Side-chain substitutions in a minibinder against an Aha1-like domain

The target was an Activator of Hsp90 ATPase homologue 1/2-like C-terminal domain-containing protein. Its site combined a largely nonpolar surface, built from helices, strands and loops, with a charged patch on one helix.

Target sequence: MIQPGIIRLSQFVSQSPEKVWQALTDPKIHAKWWAAGDVRAVVGHRFTLDMGPWGQQPCEVIAVEPERLLSYSFAPGTLDTTITWRLEPENSGTRLHLEHSGFDLDSPLGKTAFEGMGAGWPKVLERISSAIASSVAG

Starting minibinder, 69 residues: GLGELQQELADHVALMKKKRKHYTKIAQESGSKKERKDAIAMLIILFFIYLYVAGDILDAMAAVRRAMQ

In silico complex, binder last:
Amino acid sequence: MIQPGIIRLSQFVSQSPEKVWQALTDPKIHAKWWAAGDVRAVVGHRFTLDMGPWGQQPCEVIAVEPERLLSYSFAPGTLDTTITWRLEPENSGTRLHLEHSGFDLDSPLGKTAFEGMGAGWPKVLERISSAIASSVAG
Amino acid sequence: GLGELQQELADHVALMKKKRKHYTKIAQESGSKKERKDAIAMLIILFFIYLYVAGDILDAMAAVRRAMQ
Repeated sequence: MIQPGIIRLSQFVSQSPEKVWQALTDPKIHAKWWAAGDVRAVVGHRFTLDMGPWGQQPCEVIAVEPERLLSYSFAPGTLDTTITWRLEPENSGTRLHLEHSGFDLDSPLGKTAFEGMGAGWPKVLERISSAIASSVAG
Repeated sequence: GLGELQQELADHVALMKKKRKHYTKIAQESGSKKERKDAIAMLIILFFIYLYVAGDILDAMAAVRRAMQ
């Protein structure tokens, strides 16, 4: 049996791809739904995601297609995973896809990370709609 | 009831914060580079689980607020 260490989720967001893209690439909005950090949609850009008392994690942007794709490495040296966001227009909003890949399912720690982060990602994604709405309403 | 649910979630949050303190100490103080890196990975994992648990508490509190109106 193949054990691909990939978390795949999608959700509909009743906001345009441009607004969802801003939630992924504007640090002020990004901090409202997940973690603080100087995220920018520039290949090779290095940044740190700040999870407060839970620590800071280095990242580097590896792929960008404006308003369609953002991918970056996450936690090299510890988890060594990749986070990939894809956006597709859907109805009057956006289908947002998350792919978090590279988990080492052969190790107990890697399996624990896959299971724990897989449980947490849906709650993180739910916050995106609220984060966009609060910045639009302002 | 809802009181039991709120207490159970609060117990989970308290346990998560205790584990955070535990792994933070290892990440800062262990003489083993491997132990420090593993503890850092555990902190990342616990952060995502904490967001999951904390989200459930907020949802539960919102449901109680609606039911009381």

The binder's second helix made most of the contacts, running from target Thr78 and Leu109, past Trp54 and Met117, to the charged patch of Lys123, Glu126 and Arg127. Its first helix reached target Pro53 and Trp54. Each step was made on the best design so far, the parent, and compared with it. All structures and binding outcomes here were computed, not measured.

The first step, Phe47→Ile, was predicted to weaken binding greatly. Binder Phe47 had rested against target Trp34, Met51 and Trp54, and the variant could not be placed reliably. Isoleucine is also hydrophobic, so the trouble probably lay in its shape, which branches right next to the backbone.

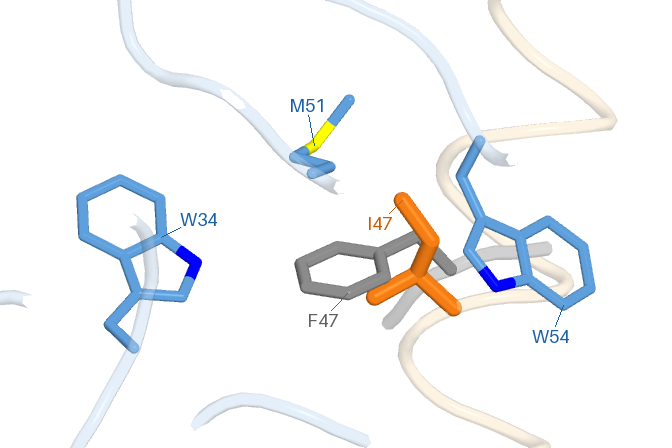
Phe47→Ile laid onto the parent's pose, with the old side chain gray, the new one orange, and target Trp34, Met51 and Trp54 blue. The close-ups each come from a single predicted structure, whose polar contacts are dashed; a bond that most other predictions lack is treated as absent in the text.

Lys37→Asn/Ile44→Met/Ile49→Leu/Tyr50→Gly underperformed badly in silico and gave no dependable complex. Binder Ile44 had nestled among target Met51, Gln57, Phe74, Leu79 and Met117, while Tyr50 lay against target Trp54. Reshaping the first contact could have hurt, as could replacing the ring with helix-destabilizing glycine, but the effects could not be separated.

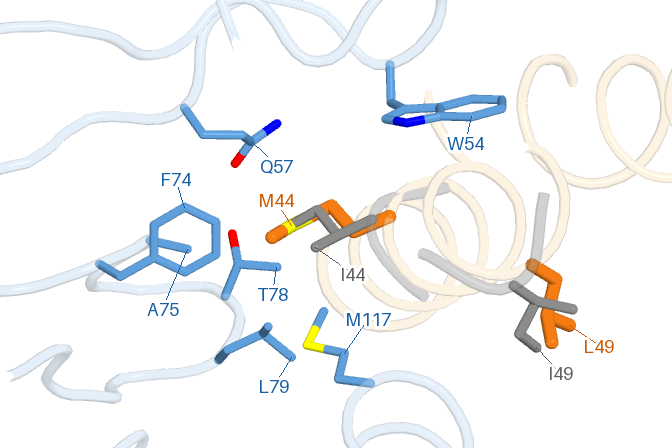
Ile44→Met and Ile49→Leu, with target residues including Gln57, Phe74, Leu79 and Met117.

For Asp38→Lys/Leu43→Phe/Phe48→Lys/Asp59→Pro, the predicted effect was strongly negative. Binder Phe48 had occupied a nonpolar pocket formed by target Trp34, Met117, Gly120, Trp121 and Val124. Burying a lysine there would be costly, and proline tends to break a helix, so either might explain why no convincing pose emerged.

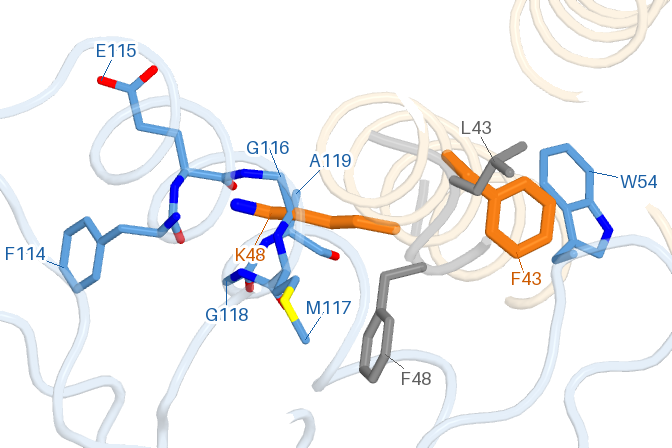
Phe48→Lys and Leu43→Phe laid onto the parent's pose, with target residues including Trp54, Gly116 and Met117.

Leu43→Phe/Gly55→Gln was expected to reduce affinity sharply. Binder Leu43 had only grazed target Trp54, as Gly55 had target Arg127, yet the variant's placement became uncertain. Both substitutions added bulk, perhaps where there was little room for it.

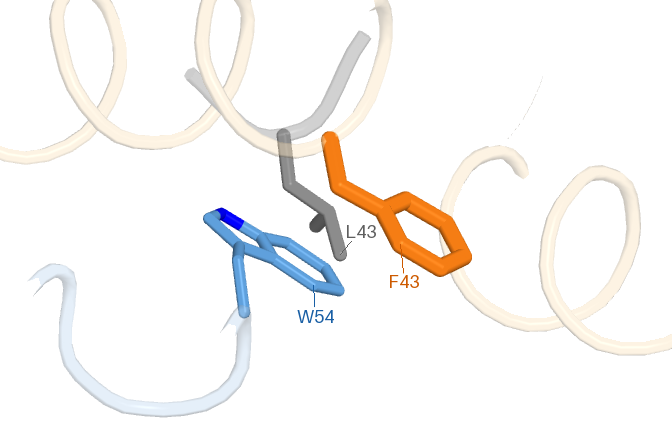
Leu43→Phe beside target Trp54.

Leu58→Gln was predicted to be tolerated, with essentially no change. Neither side chain made lasting contact with the target, which probably explains why polarity mattered so little here. The starting design remained the parent.

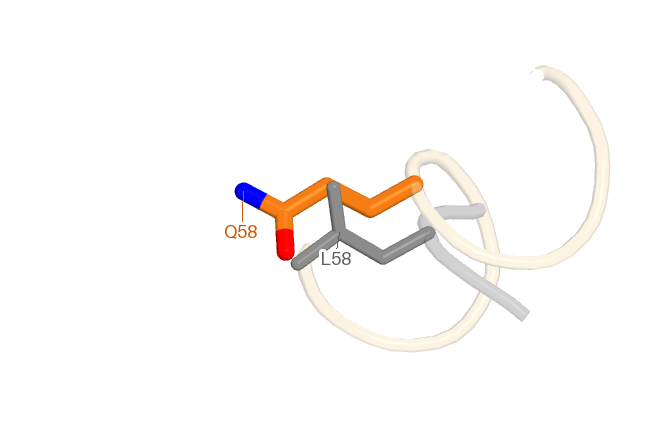
Leu58→Gln, with no target residue near enough to be drawn.

Phe47→Val/Ile49→Ser/Tyr50→Lys/Asp59→Trp was predicted to be very damaging, and its binding mode was unresolved. It removed the aromatic rings flanking target Trp54 and put a polar group where binder Ile49 had met target Gly116. Valine at position 47 also shared isoleucine's branching, though it was only one suspect among several.

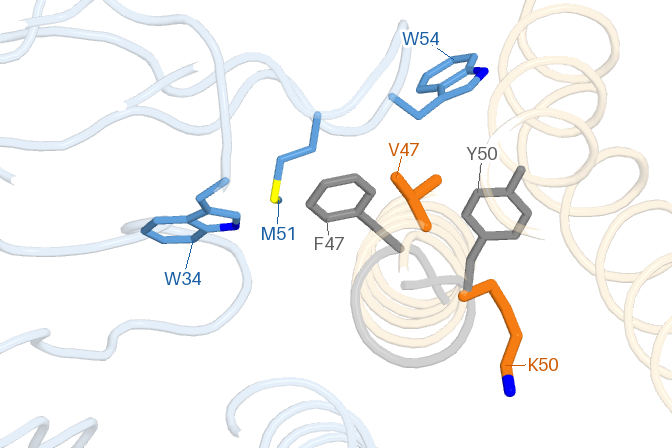
Phe47→Val and Tyr50→Lys, with target Trp34, Met51 and Trp54.

Thr24→Met/Ala41→Trp/Leu43→Val/Ile49→Leu underperformed the parent in silico by a wide margin. The methyl of binder Ala41 had sat against target Leu79 and Leu109, and an indole may have been too large for that space. With other substitutions present and no trustworthy pose, this remained a guess.

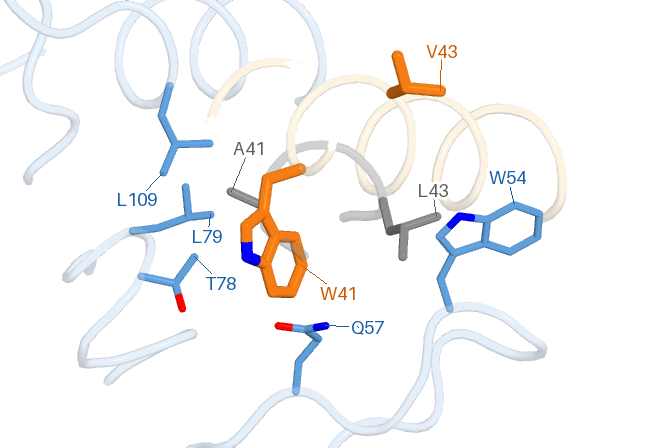
Ala41→Trp and Leu43→Val, with target Trp54, Gln57, Thr78, Leu79 and Leu109.

Phe47→Ser was predicted to strengthen binding greatly, and the variant became the parent. Serine kept the contact with target Trp54 but gave up Trp34 and Met51. Meanwhile binder Leu43 settled against target Trp54, and binder Tyr52 left target Lys123. These contacts do not readily explain so large a gain. Possibly a small, unbranched residue let the helix seat itself better than either phenylalanine or isoleucine allowed.

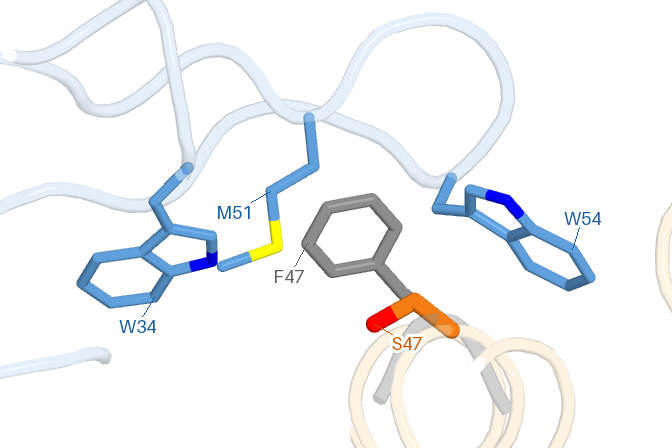
Phe47→Ser, with target Trp34, Met51 and Trp54.

The next step, Asp59→Gln, had a negative predicted effect. In the new parent, binder Asp59 formed a salt bridge with target Lys123, whereas neutral glutamine found no stable partner. Binder Tyr52 returned to that lysine, but binder Lys37 and Ala41 lost their packing against target Thr78 and Leu79, respectively. The charge pair may therefore have helped to position the whole helix.

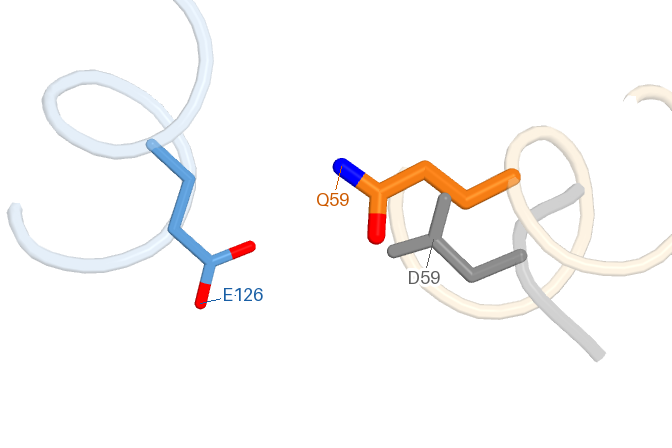
Asp59→Gln near target Glu126, with the parent laid onto the variant's pose.

Phe48→Asn was expected to reduce affinity severely, leaving no well-defined complex. The parent's ring lay among target Trp34, Met117, Gly120 and Trp121, a pocket that a short polar amide would fill poorly. Because the substitution came alone, it pointed directly to binder Phe48 as an anchor.

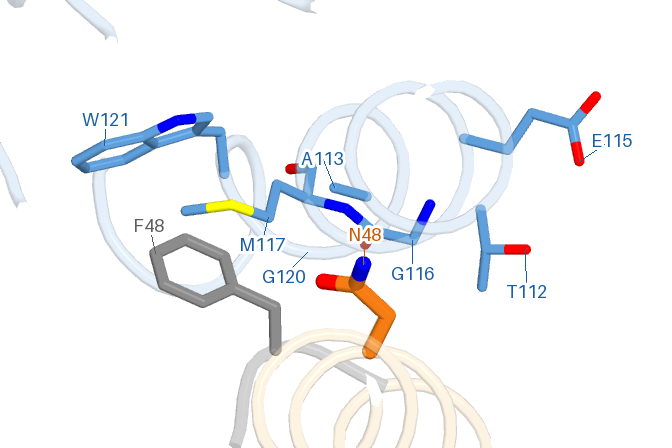
Phe48→Asn laid onto the parent's pose, with target residues including Met117, Gly120 and Trp121.

Leu43→Gln/Ile44→Met/Ser47→Val/Leu51→Ala was predicted to be highly damaging. Binder Leu43 and Ser47 had both leaned on target Trp54, and Ile44 on target Gln57, Phe74, Leu79 and Met117. The variant could not be positioned with confidence, plausibly because both patches were disturbed together, with a branched residue again at position 47.

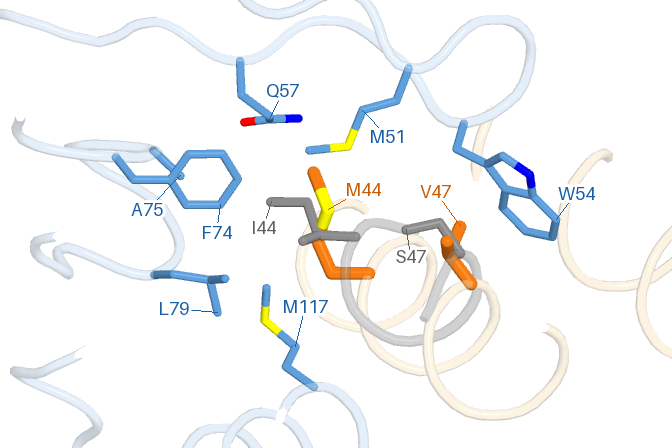
Ile44→Met and Ser47→Val laid onto the parent's pose, with target residues including Trp54, Phe74, Leu79 and Met117.

With Lys37→Leu/Asp38→Asn/Ile44→Leu/Ile45→Val, binding was predicted to weaken markedly, and no reliable arrangement was found. Binder Lys37 had touched target Gly77 and Thr78, Asp38 target Leu109, and Ile45 target Thr112 and Ala113. The isoleucine replacements were conservative, so exact shape may matter there, although the lost charges at 37 and 38 could equally have been responsible.

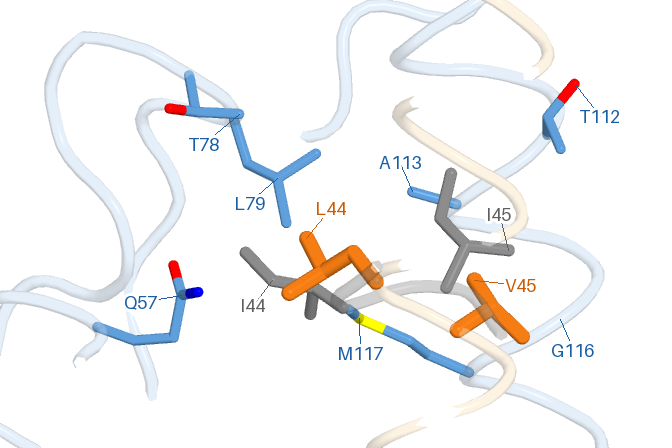
Ile44→Leu and Ile45→Val, with target residues including Leu79, Thr112, Ala113 and Met117.

Ala41→Ile/Tyr52→Lys far outperformed the parent in silico, and both substitutions were carried forward. Binder Ile41 retained alanine's contacts with target Leu79 and Leu109 and also reached Thr78. Binder Lys52 lay against target Ala119, as the tyrosine had, while Leu43 eased away from target Trp54. Better filling at position 41, short of tryptophan's bulk, is an attractive explanation, but neither substitution was tested alone.

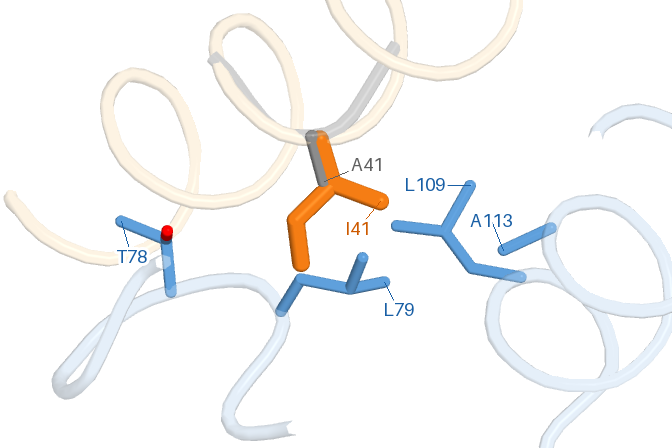
Ala41→Ile, with target Thr78, Leu79, Leu109 and Ala113.

The predicted effect of Phe48→Val/Asp56→Lys was strongly negative, with no credible pose. Valine was probably too short to replace the ring in the pocket around target Trp121. Binder Asp56 had also formed a salt bridge with target Lys123, and reversing its charge would be expected to turn that attraction into repulsion.

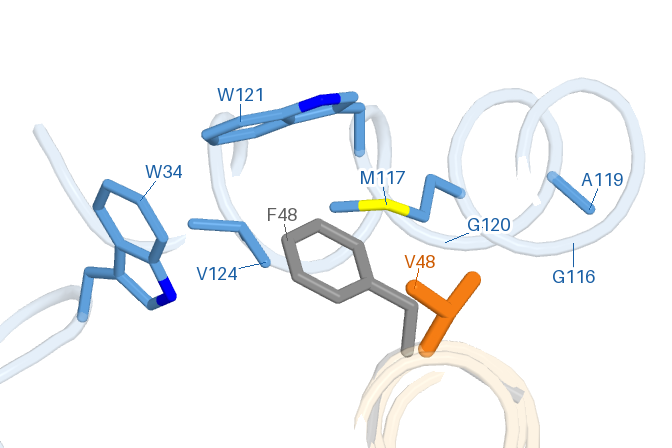
Phe48→Val laid onto the parent's pose, with target residues including Trp34, Met117, Trp121 and Val124.

Arg20→Pro/Lys37→Arg/Ile44→Tyr/Leu51→Phe was expected to reduce affinity greatly. Binder Arg20 had lain across target Pro53 and Trp54, and proline may have distorted the first helix there. Tyrosine may also have overfilled the space Ile44 occupied beside target Phe74 and Leu79. The modelled complex was too uncertain to tell these possibilities apart.

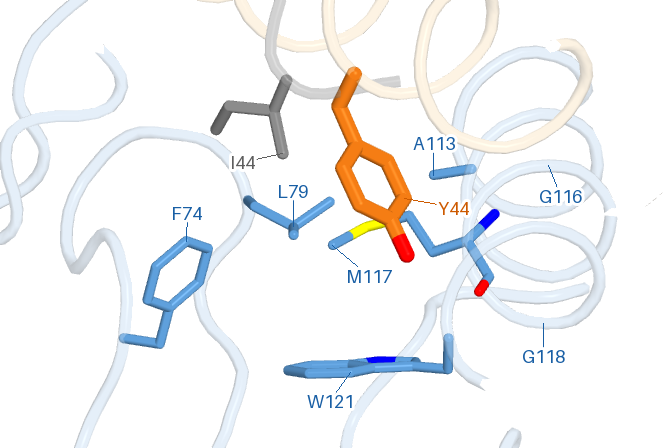
Ile44→Tyr laid onto the parent's pose, with target residues including Phe74, Leu79 and Met117.

Lys17→Glu/Arg20→Val/Tyr50→His/Leu51→Glu was predicted to be advantageous and became the parent. Binder Leu51 had merely brushed the charged patch, whereas Glu51 rested on target Val124 and formed a salt bridge with Arg127. Binder Val20 preserved the contacts with target Pro53 and Trp54, His50 stayed against that tryptophan, and position 17 remained out of steady contact. Binder Phe48 also picked up target Met51. The new charge pair seems the likeliest contributor, though its share was not isolated.

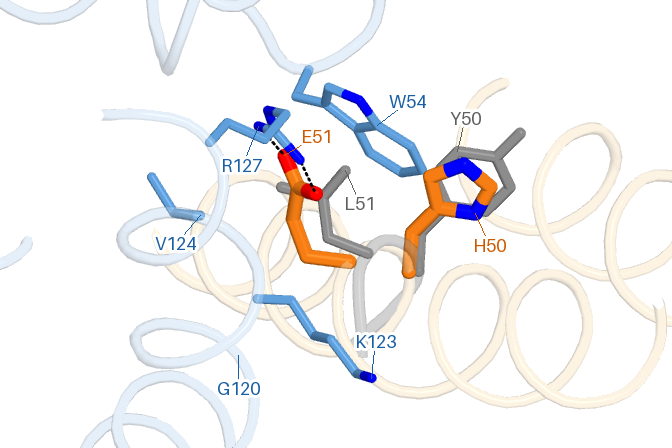
Leu51→Glu and Tyr50→His, with target Trp54, Gly120, Lys123, Val124 and Arg127.

Ile45→Thr/Gly55→Ser/Asp59→Glu/Met68→Gln had a roughly neutral predicted effect and was not retained. Binder Thr45 still met target Thr112 and Ala113, and Glu59, like the aspartate, paired with target Lys123 while lying near the like-charged Glu126. Binder Ser55 and Ile49 gained contact with target Lys123 and Gly116, respectively, and position 68 stayed off the interface. Preserving shape at 45 and charge at 59 may explain why so little changed.

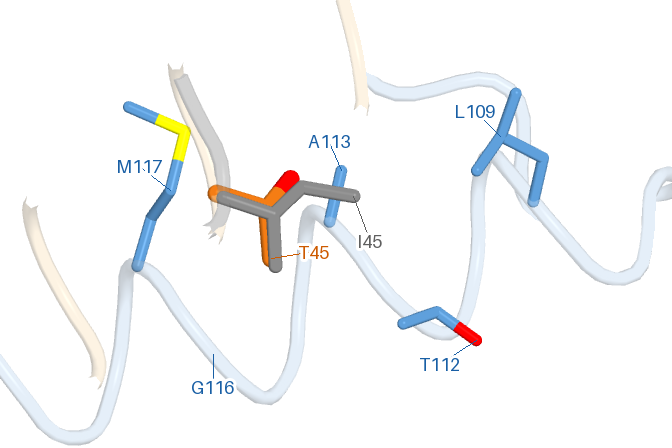
Ile45→Thr, with target Leu109, Thr112, Ala113, Gly116 and Met117.

Leu43→Phe, this time alone, was predicted to weaken binding. Both side chains lay against target Trp54, so the contacts offered no clear reason. The larger, stiffer ring may have fitted less comfortably among the binder residues already surrounding that tryptophan.

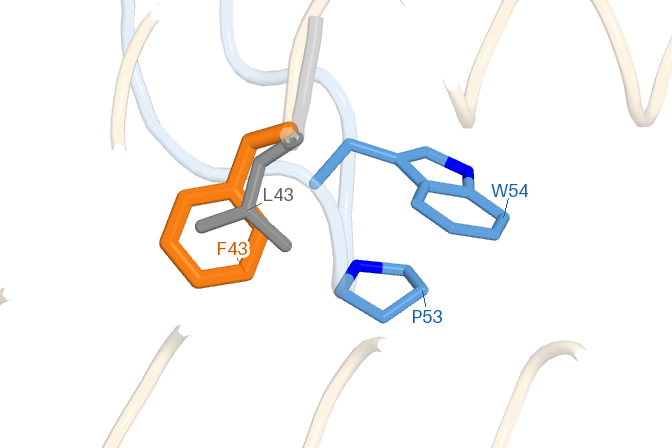
Leu43→Phe, with target Pro53 and Trp54.

The best design overall carried Lys17→Glu/Arg20→Val/Ala41→Ile/Phe47→Ser/Tyr50→His/Leu51→Glu/Tyr52→Lys. It far outperformed the starting design in silico, and its interface was predicted with confidence.

Final sequence: GLGELQQELADHVALMEKKVKHYTKIAQESGSKKERKDAIIMLIILSFIHEKVAGDILDAMAAVRRAMQ

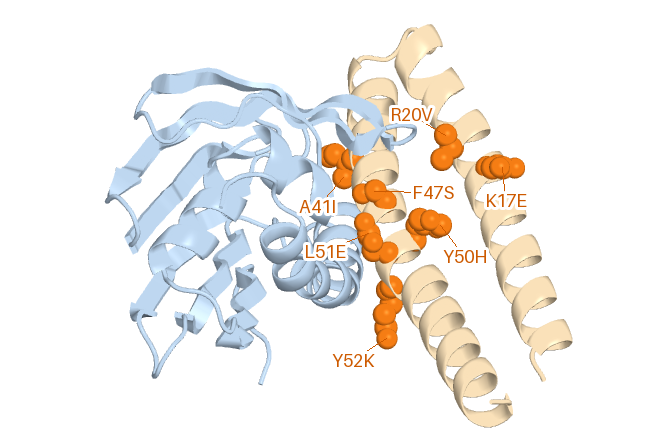
The whole final complex, with the target pale blue, the binder pale orange, and side chains that differ from the start as orange spheres.

For this target, the predictions favor a helix with a hydrophobic centre. Binder Phe48 supplies an aromatic anchor among target Trp34, Met51, Met117, Gly120 and Trp121. Medium-sized aliphatic residues continue the stripe, with Ile44 against target Phe74, Leu79 and Met117, and Ile41 against target Thr78, Leu79 and Leu109. Binder position 45 appears to accept isoleucine or threonine. Around target Trp54, the favored arrangement is a small serine at binder position 47 and leucine at 43, accompanied by Met16, Val20, Leu46 and His50. At the charged patch the predictions favor acids, with binder Glu51 facing target Arg127, and Asp56 and Asp59 facing target Lys123.

On the evidence of single substitutions, the predictions argue against a small polar residue at binder position 48, isoleucine or phenylalanine at 47, phenylalanine at 43, and loss of the acid at 59. Replacing Ile44, putting tryptophan at 41, reversing the charge at 56 and introducing proline into either helix also look unfavorable, though these were seen only in combination with other changes.